The target is a stress-response A/B barrel domain-containing protein from Ustilaginomycotina.

Target sequence: MTITHIVSFRYANSVSEAERNKYFDELLALKHTCLRDGKPYIRALVGGCANTSPEGAGKGFDHTFVVTFASADDVKHYLETDDVHMEFASRVKPLLADAFIYDFETVEA

Starting antibody Fv, numbered sequentially along each chain: VH: EVQLVQSGAEVKKPGSSVKVSCKASGYTFTKEYFHWVRQAPGQGLEWIGEIYSPIESTKYNQKFKDRATLTVDKSTSTAYMELSSLRSEDTAVYYCARTGSSDSLVGFAVWGQGTLVTVSS VL: DIQMTQSPSSVSASVGDRVTITCKASQSITRFRAWYQQKPGKSPKLLIYKSGKLQSGVPSRFSDSGSGTDFTLTISSLQPEDFATYFCQQIGLLTETFGGGTKVEIK

Predicted structure:
Amino acid sequence: MTITHIVSFRYANSVSEAERNKYFDELLALKHTCLRDGKPYIRALVGGCANTSPEGAGKGFDHTFVVTFASADDVKHYLETDDVHMEFASRVKPLLADAFIYDFETVEA
Amino acid sequence: EVQLVQSGAEVKKPGSSVKVSCKASGYTFTKEYFHWVRQAPGQGLEWIGEIYSPIESTKYNQKFKDRATLTVDKSTSTAYMELSSLRSEDTAVYYCARTGSSDSLVGFAVWGQGTLVTVSS
Amino acid sequence: DIQMTQSPSSVSASVGDRVTITCKASQSITRFRAWYQQKPGKSPKLLIYKSGKLQSGVPSRFSDSGSGTDFTLTISSLQPEDFATYFCQQIGLLTETFGGGTKVEIK
């Protein structure tokens, strides 16, 4: 079953726009740099760096990413054993004021 | 080698505040990610919060966010935890801790010796 | 917040026994975890991090296993120096959570 993994970041106020953009680009690059058994396994990865939600519905989040995995096993690898992802997460974690993460089995109309 | 040395034991009255210090030594202070954890007598470990010293960003356990304040003094490589509106149930040993590296997603390899804070009338 | 339920709260065991300690996270996804040993009057000591990686100087009789929300620390052959209290930890992006502890006592 395909899994959709949604991640939104709100950075601490002291984090510069240049630094935020650096991490935006690095997260997009994970589509190609994250490997399982020597091969890329992230099916899709898109992101947005401008929250245009009306009425404040975007809740002040700065960046959002939508990541697609082919299976729950790939999600588990991403979250628990993927050294490239874990190294990235370790650098971004101290810069975050808030995060939103929402995972679901994909259902199409 | 990183060492964390904490301030001495304190006896406080209910309603007062306490500020515990944690001095880091044995390394070049570049990226510091300090955690604070407490342990009531005979009880388990309870995470209070963390501070990332380069930008002084903080995160708190929701239980403590209205009473705890974490700060750093980069010039002395010292982290501080202040807890206000003390109650008897705040009696505990307070630890500072850190990962021992720049990796923020590992466990705490380095711990201070602990500071006993006793809150009694 | 994530809750960590640790069981058993205590276990009586003999030298040479296999000891198993379990932690269960309240949410289906636990990103990172660690295990600590604590002796009376001492600060906790890190044993295992990042899903089974041994901290330097920790004997190979300690191991971590499990997936999803359920994680296990195993001591394959208990030694006299292993009588202590053990804690699990979940490491999140925003918060850290410890289990309630398991006291390993001499039988």

Every structure here is computed, so each effect on binding is a prediction, not a measurement.

## Candidate 1: heavy Leu105

What impact does heavy Leu105Tyr have on binding strength?

Result: Predicted binding strength decreases. In CDR-H3, tyrosine lies against the same target residues as leucine: Ala89, Ser90 and Lys93. Its neighbours gain hydrogen bonds to target Ser90, but heavy Tyr33 and Ser104 lose contacts with target Lys93. The larger ring may disturb its surroundings without reaching anything new. The starting sequence remains the working design.

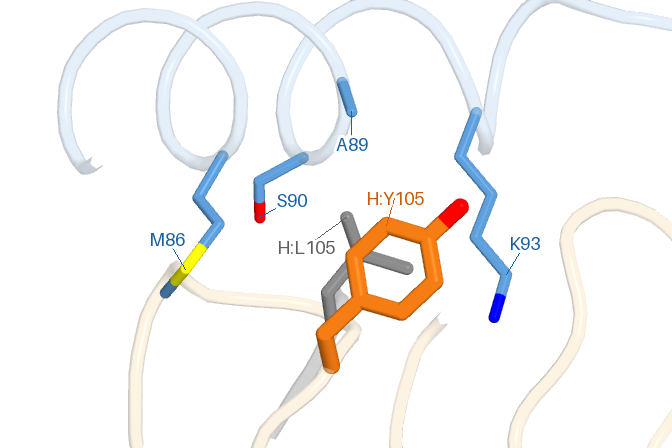
Heavy Leu105Tyr, with the old side chain in gray, the new one in orange, and target Met86, Ala89, Ser90 and Lys93 in blue. Throughout, dashed lines are the polar contacts of just the one model drawn; some don't hold up in repeat predictions, and the text doesn't count them.

## Candidate 2: heavy Tyr52, light Phe32

What is the effect of heavy Tyr52Lys with light Phe32Pro?

Result: Unfavourable, as modelled binding suffers. The lysine in CDR-H2 still meets target Pro94. In CDR-L1, however, phenylalanine rested on target Met86, while proline only grazes Met86 and Leu79. Losing either aromatic ring could be responsible, and neither mutation is kept.

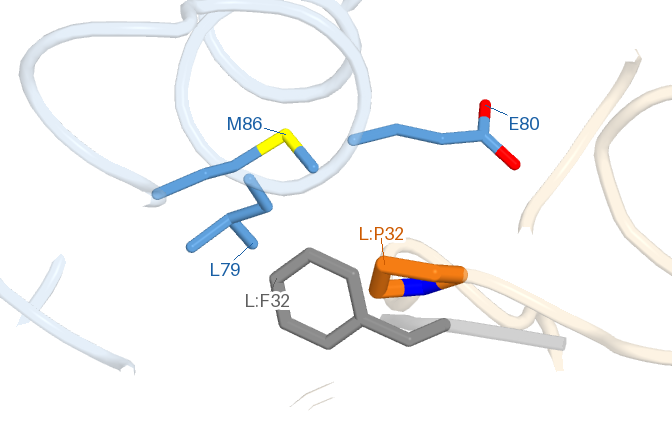
Light Phe32Pro beside target Leu79, Glu80 and Met86.

## Candidate 3: heavy Tyr33 and Ser104

How would heavy Tyr33Leu and Ser104Ala change the interaction?

Result: They are predicted to strengthen it. Leucine in CDR-H1 only brushes target Pro94, where tyrosine covered Lys93 and Pro94. Alanine in CDR-H3 lacks serine's hydroxyl but hydrogen-bonds to target Ser90 and Lys93 through its own backbone. Heavy Tyr52 now reaches target Leu95, and heavy Asp103 bonds to target Ser90. Smaller side chains may let the loops settle, though neither mutation can be credited alone. Both enter the working design.

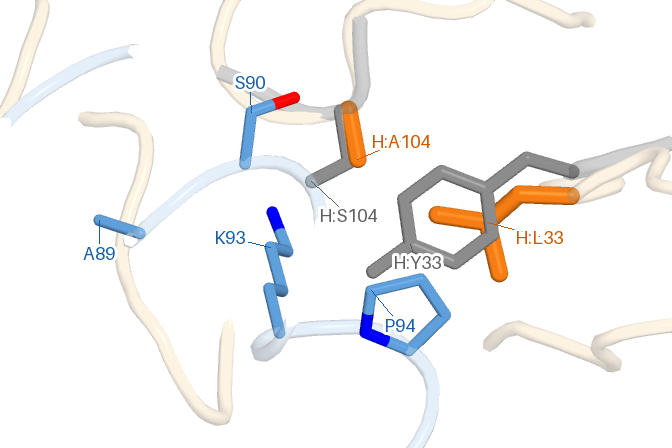
Heavy Ser104Ala and Tyr33Leu with target Ala89, Ser90, Lys93 and Pro94.

## Candidate 4: light Phe32, Leu93 and Glu96

With light Phe32Met, Leu93Gln and Glu96Gln, does the antibody hold on as well as before?

Result: No, it is predicted to hold on far less well. No reliable bound arrangement emerges, so the new contacts are unknown. Previously, light Phe32 touched target Met86, while light Leu93 lay against target Lys93 and light Glu96 formed a salt bridge with it. Removing both greasy and charged partners from that lysine is a plausible cause. The working design stands.

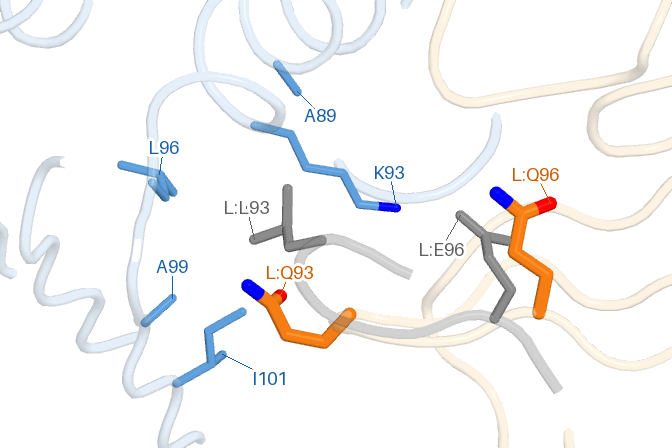
Light Leu93Gln and Glu96Gln near target Lys93, Leu96 and Ala99.

## Candidate 5: heavy Ser57

Could heavy Ser57Asn boost affinity for the target?

Result: Yes, it is expected to boost binding. Serine in CDR-H2 hydrogen-bonded to the backbone of target Pro94. Asparagine keeps that bond, adds one to the backbone of target Leu96 and rests against target Ala12. Its longer amide side chain can both donate and accept hydrogen bonds, which seems to suit the exposed backbone where the helix ends. The mutation is carried forward.

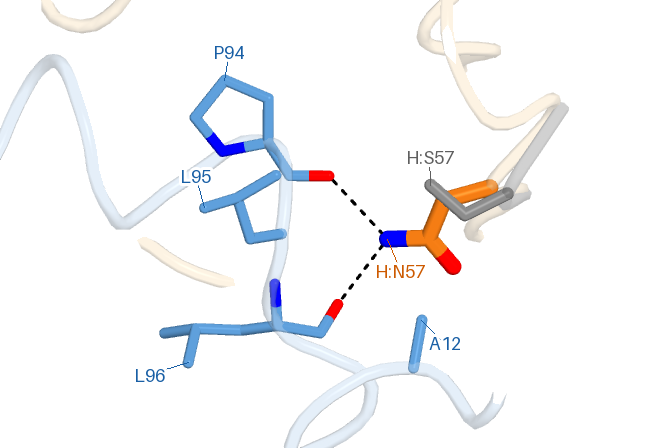
Heavy Ser57Asn with target Ala12, Pro94, Leu95 and Leu96.

## Candidate 6: light Phe32

What does light Phe32Trp do to binding strength?

Result: Predicted binding strength is essentially unaffected. Tryptophan leaves target Met86 for Leu79 and Ala89, and hydrogen-bonds to the Leu79 backbone. Target Lys93 gains a salt bridge with heavy Glu50 but loses its bond to the heavy Ala104 backbone. These exchanges may cancel out, and the working design keeps phenylalanine.

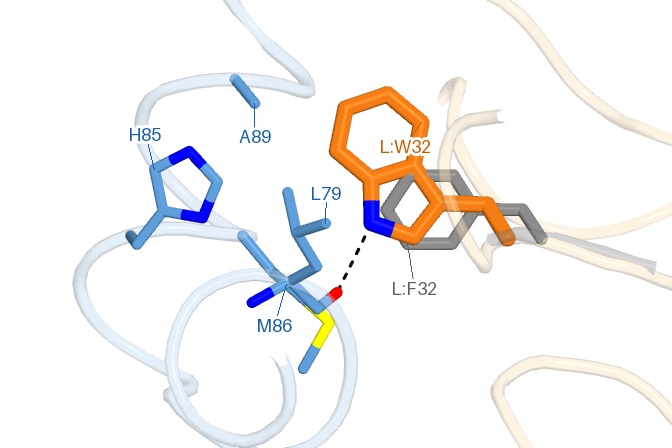
Light Phe32Trp among target Leu79, His85, Met86 and Ala89.

## Candidate 7: heavy Lys59 and Ala104, light Phe32

How does binding respond to heavy Lys59Trp, heavy Ala104Glu and light Phe32Val?

Result: Very unfavourably, with a large predicted loss. Tryptophan spreads over target Leu96, Ala97 and Asp98 but gives up lysine's bond to the target Lys93 backbone. Lys93 also loses its hydrogen bonds to heavy position 104 and light Gly92, and its salt bridge to light Glu96. Valine scarcely reaches target Met86. New salt bridges, including one from heavy Glu50, apparently cannot make up for the disruption. Nothing is kept.

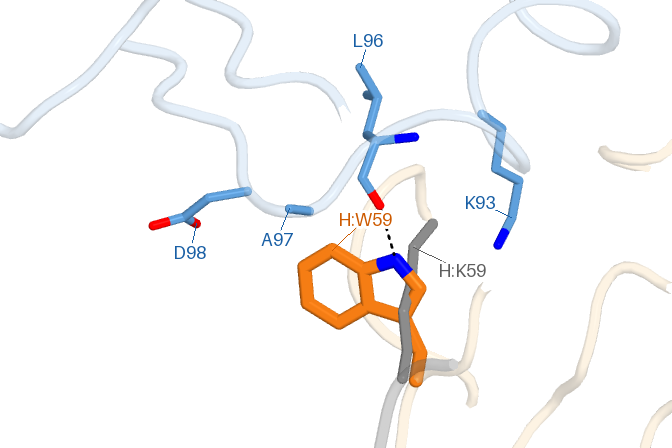
Heavy Lys59Trp with target Lys93, Leu96, Ala97 and Asp98.

## Candidate 8: light Arg31 and Leu94

How would light Arg31Leu and Leu94Trp alter the interaction?

Result: They would weaken it, according to the prediction. Light position 31 moves from target Glu80, a natural neighbour for arginine, to target Lys93. Tryptophan in CDR-L3 retains leucine's contacts with target Asp98 and Ala99 and adds Leu96 and Ala97. Meanwhile, CDR-H3 loses hydrogen bonds to target Ser90 and Lys93, which may outweigh the wider coverage. Both mutations are dropped.

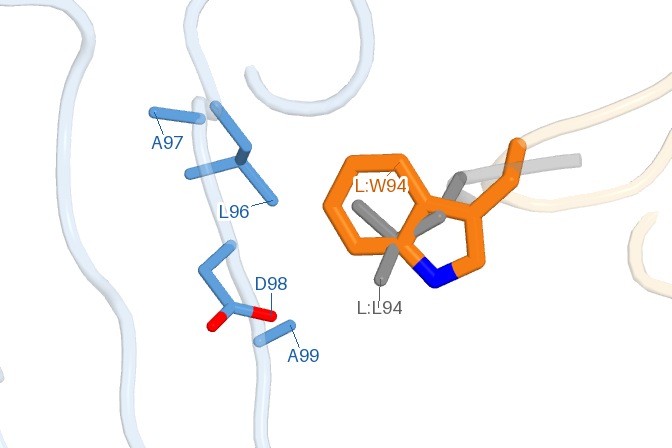
Light Leu94Trp along target Leu96, Ala97, Asp98 and Ala99.

## Candidate 9: heavy Leu33 and Ile55, light Gly92

Does a variant with heavy Leu33Lys, heavy Ile55Arg and light Gly92Asp keep its grip?

Result: No, its predicted grip is much weaker, and the model cannot place it with confidence. All three mutations introduce charge. Heavy Leu33 sat at the edge of target Lys93, heavy Ile55 lay on target Leu95, and the light Gly92 backbone bonded to target Lys93. Repulsion between lysines or a lost hydrophobic pairing could contribute. The working design is unchanged.

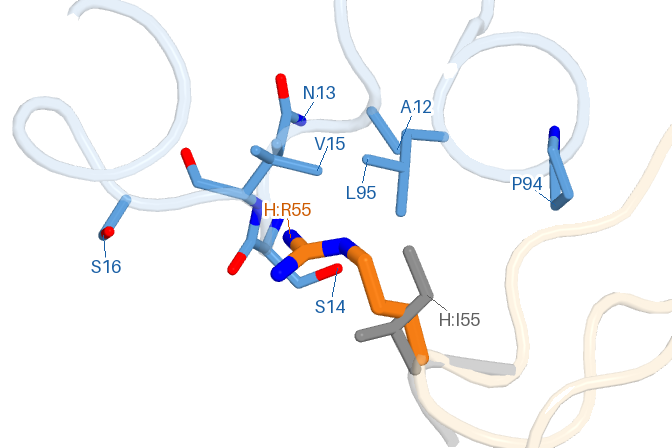
Heavy Ile55Arg laid onto the earlier design's pose, near target Ala12, Ser14, Val15, Pro94 and Leu95.

## Candidate 10: heavy Asn57 and Lys59

Could heavy Asn57Ser with Lys59Arg raise affinity?

Result: No, computed binding falls sharply. Returning to serine undoes candidate 5, giving up target Ala12 and the bond to the target Leu96 backbone. Arginine bonds to that backbone instead, but brings its positive charge close to target Lys93. The reversion probably explains part of the loss, and repulsion may add to it. Neither mutation stays.

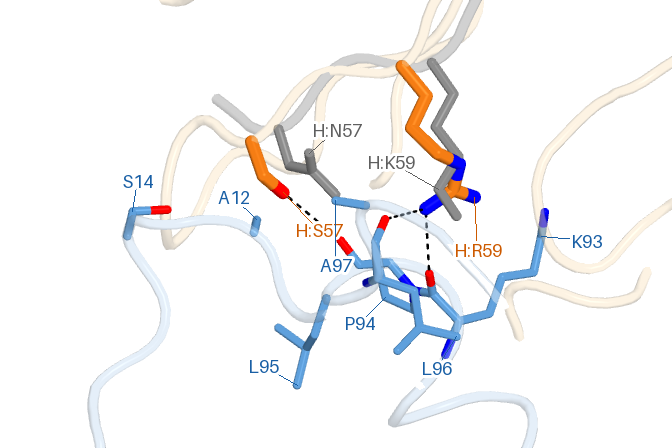
Heavy Lys59Arg and Asn57Ser with target Ala12, Lys93, Pro94 and Leu96.

## Candidate 11: heavy Ser53, light Thr30 and Phe32

What impact do heavy Ser53Pro, light Thr30Ile and light Phe32Trp have on binding strength?

Result: Predicted binding strength increases. Tryptophan again trades target Met86 for Ala89 and a bond to the Leu79 backbone, and heavy Glu50 again pairs with target Lys93. Since tryptophan alone was neutral, the gain seems to need at least one of the other mutations. Neither position touches the target steadily, before or after, so contacts do not explain it, though a change in loop shape might. All three join the working design.

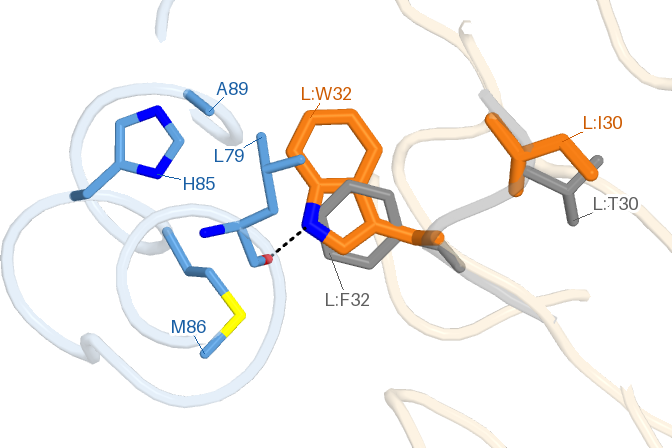
Light Phe32Trp and Thr30Ile with target Leu79, His85, Met86 and Ala89.

## Candidate 12: heavy Leu33, light Arg31 and Leu94

What is the effect of combining heavy Leu33Phe, light Arg31Tyr and light Leu94Glu?

Result: Strongly unfavourable for modelled binding. Both rings extend their reach, phenylalanine to target Lys93 and tyrosine to target His5 and Ile101. Glutamate bonds to the target Ala99 backbone but puts a negative charge beside target Asp98. That repulsion, along with the loss of heavy Glu50's salt bridge, may outweigh the gains. The candidate is set aside.

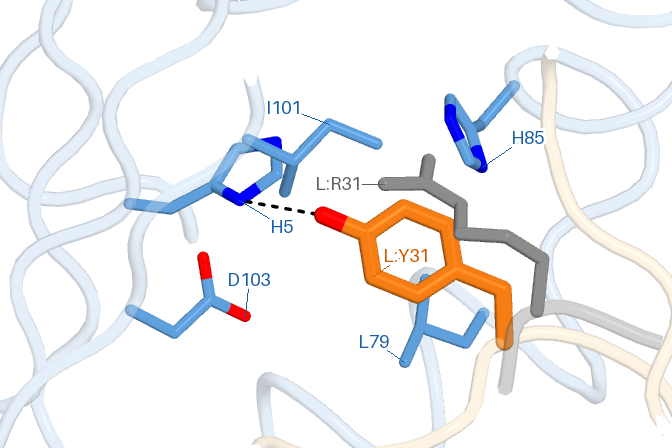
Light Arg31Tyr near target His5, Leu79 and Ile101.

## Candidate 13: light Leu93 and Leu94

How would light Leu93Ile and Leu94Thr change the interaction?

Result: They are expected to weaken it. Isoleucine lies on target Ala99 and Ile101, whereas leucine met Lys93 and Leu96. Threonine keeps the contacts with target Asp98 and Ala99 but offers less hydrophobic surface. Target Lys93 also loses its bridge to heavy Glu50, so poorer enclosure of that lysine may be the cost. Both leucines stay.

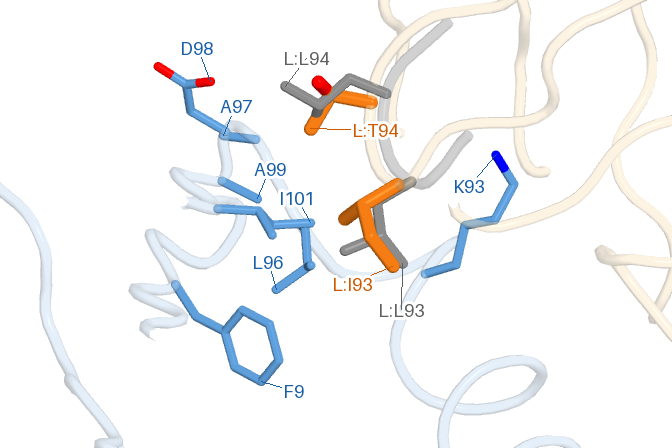
Light Leu93Ile and Leu94Thr with target Lys93, Leu96, Asp98, Ala99 and Ile101.

## Candidate 14: heavy Asn57, light Leu93

Does the antibody hold on as well with heavy Asn57Met and light Leu93Ser?

Result: No, its predicted hold is far poorer. There is no trustworthy complex to inspect, but the old contacts suggest why. Methionine cannot reproduce asparagine's hydrogen bonds to the target backbone, and serine is probably too small and polar to replace leucine against target Lys93 and Leu96. Neither is adopted.

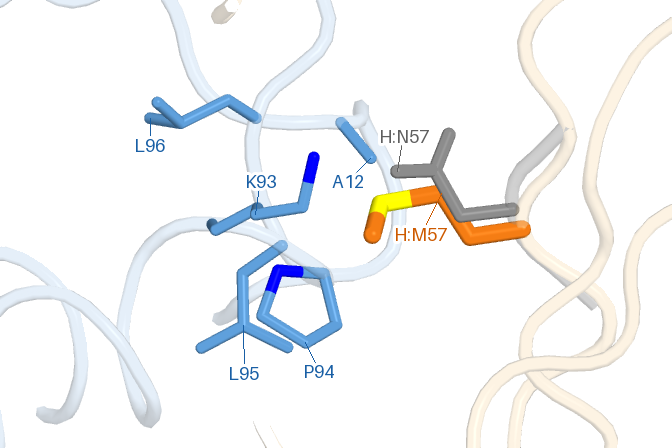
Heavy Asn57Met laid onto the earlier design's pose, beside target Ala12, Pro94 and Leu96.

## Candidate 15: light Ile30 and Ile91

Could light Ile30Trp and Ile91Asp improve affinity?

Result: No, they are predicted to reduce it. The isoleucines had little or no target contact. Tryptophan now meets target His85, Ala89 and Ile101, and aspartate forms a salt bridge with target Lys93. However, heavy Glu50 loses its own bridge, and heavy Asp103 and Ala104 lose their bonds to target Ser90. The light chain seems to gain at the heavy chain's expense, and the working design stands.

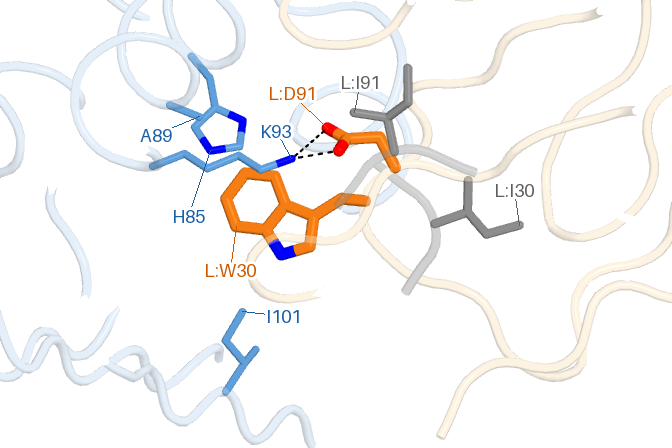
Light Ile30Trp and Ile91Asp with target His85, Ala89, Lys93 and Ile101, the old binder laid onto the new pose.

## Candidate 16: heavy Tyr52

What does heavy Tyr52Leu do to binding strength?

Result: Computed binding strength decreases. Tyrosine spanned target Pro94 and Leu95, while leucine reaches only Pro94. Heavy Ile55 also leaves target Leu95, and CDR-H3 loses hydrogen bonds to target Ser90. A broad ring appears to support this patch better than a branched side chain, so tyrosine is retained.

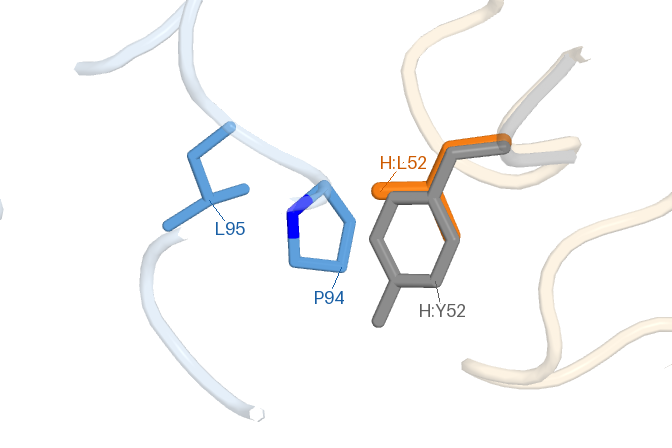
Heavy Tyr52Leu beside target Pro94 and Leu95.

## Candidate 17: heavy Leu105, light Gly92

How does binding respond to heavy Leu105Ile with light Gly92Gln?

Result: Unfavourably, as predicted binding suffers. Isoleucine keeps leucine's contact with target Ser90 but misses Met86, and neighbouring hydrogen bonds to Ser90 disappear. Glutamine preserves glycine's backbone bond to target Lys93, while heavy Lys59 now sits close to that like charge. Either isoleucine's earlier branching or glutamine's bulk could upset the fit. Neither is carried forward.

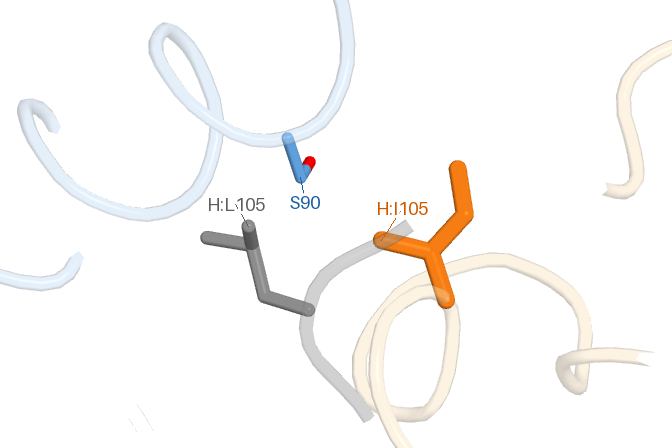
Heavy Leu105Ile beside target Ser90, the old binder laid onto the new pose.

## Candidate 18: light Leu94

How would light Leu94Tyr change the interaction?

Result: It is predicted to weaken it greatly. Leucine rested on target Asp98 and Ala99. Tyrosine hydrogen-bonds to both but no longer packs against Ala99. Heavy Glu50, Lys59 and Asp103 lose contacts with target Lys93, Leu96 and Ser90 respectively, suggesting that making room for the ring shifts the wider interface. Leucine stays.

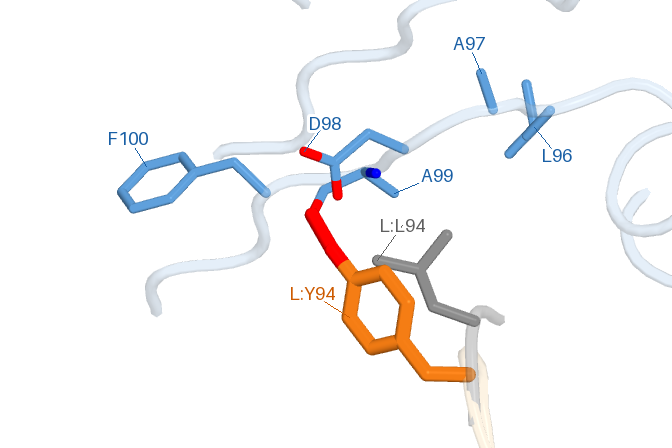
Light Leu94Tyr along target Leu96, Ala97, Asp98, Ala99 and Phe100.

## The resulting design

The best design is candidate 11, which is predicted to bind far better than the start and has a confidently modelled interface. It carries heavy Tyr33Leu, Ser53Pro, Ser57Asn and Ser104Ala, plus light Thr30Ile and Phe32Trp.

Final sequence: VH: EVQLVQSGAEVKKPGSSVKVSCKASGYTFTKELFHWVRQAPGQGLEWIGEIYPPIENTKYNQKFKDRATLTVDKSTSTAYMELSSLRSEDTAVYYCARTGSSDALVGFAVWGQGTLVTVSS VL: DIQMTQSPSSVSASVGDRVTITCKASQSIIRWRAWYQQKPGKSPKLLIYKSGKLQSGVPSRFSDSGSGTDFTLTISSLQPEDFATYFCQQIGLLTETFGGGTKVEIK

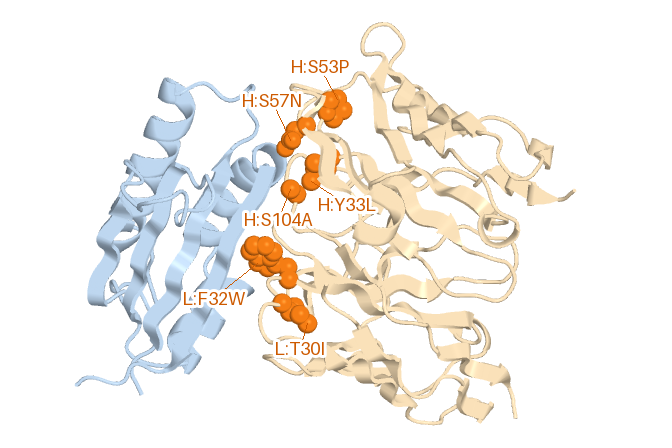
The whole final complex, with the target in pale blue, the binder in pale orange and side chains that differ from the start as orange spheres.

## What this target wants

The predictions favour a binder that surrounds target Lys93. Heavy Glu50 and light Glu96 supply opposite charges, light Gly92 and heavy Lys59 supply hydrogen bonds, and light Leu93 and heavy Ala104 provide nonpolar surface. Nearby, CDR-H3 bonds to target Ser90, with leucine preferred over tyrosine at heavy 105.

Around target Pro94, Leu95 and Leu96, the models favour an aromatic ring at heavy 52, retain hydrophobic Ile55, and prefer asparagine at heavy 57 to bond with exposed backbone. Against target Asp98 and Ala99, they favour leucine at light 94. Light 32 accepts phenylalanine or tryptophan. Heavy Leu33 and Ala104 are supported only as a pair, and heavy Pro53 and light Ile30 only alongside light Trp32.

The predictions argue against bulky rings at light 94 and, less directly, against like charges beside target Lys93 or Asp98 and polar replacements for light Leu93. Above all, they discourage adding contacts at the expense of the network around target Ser90 and Lys93.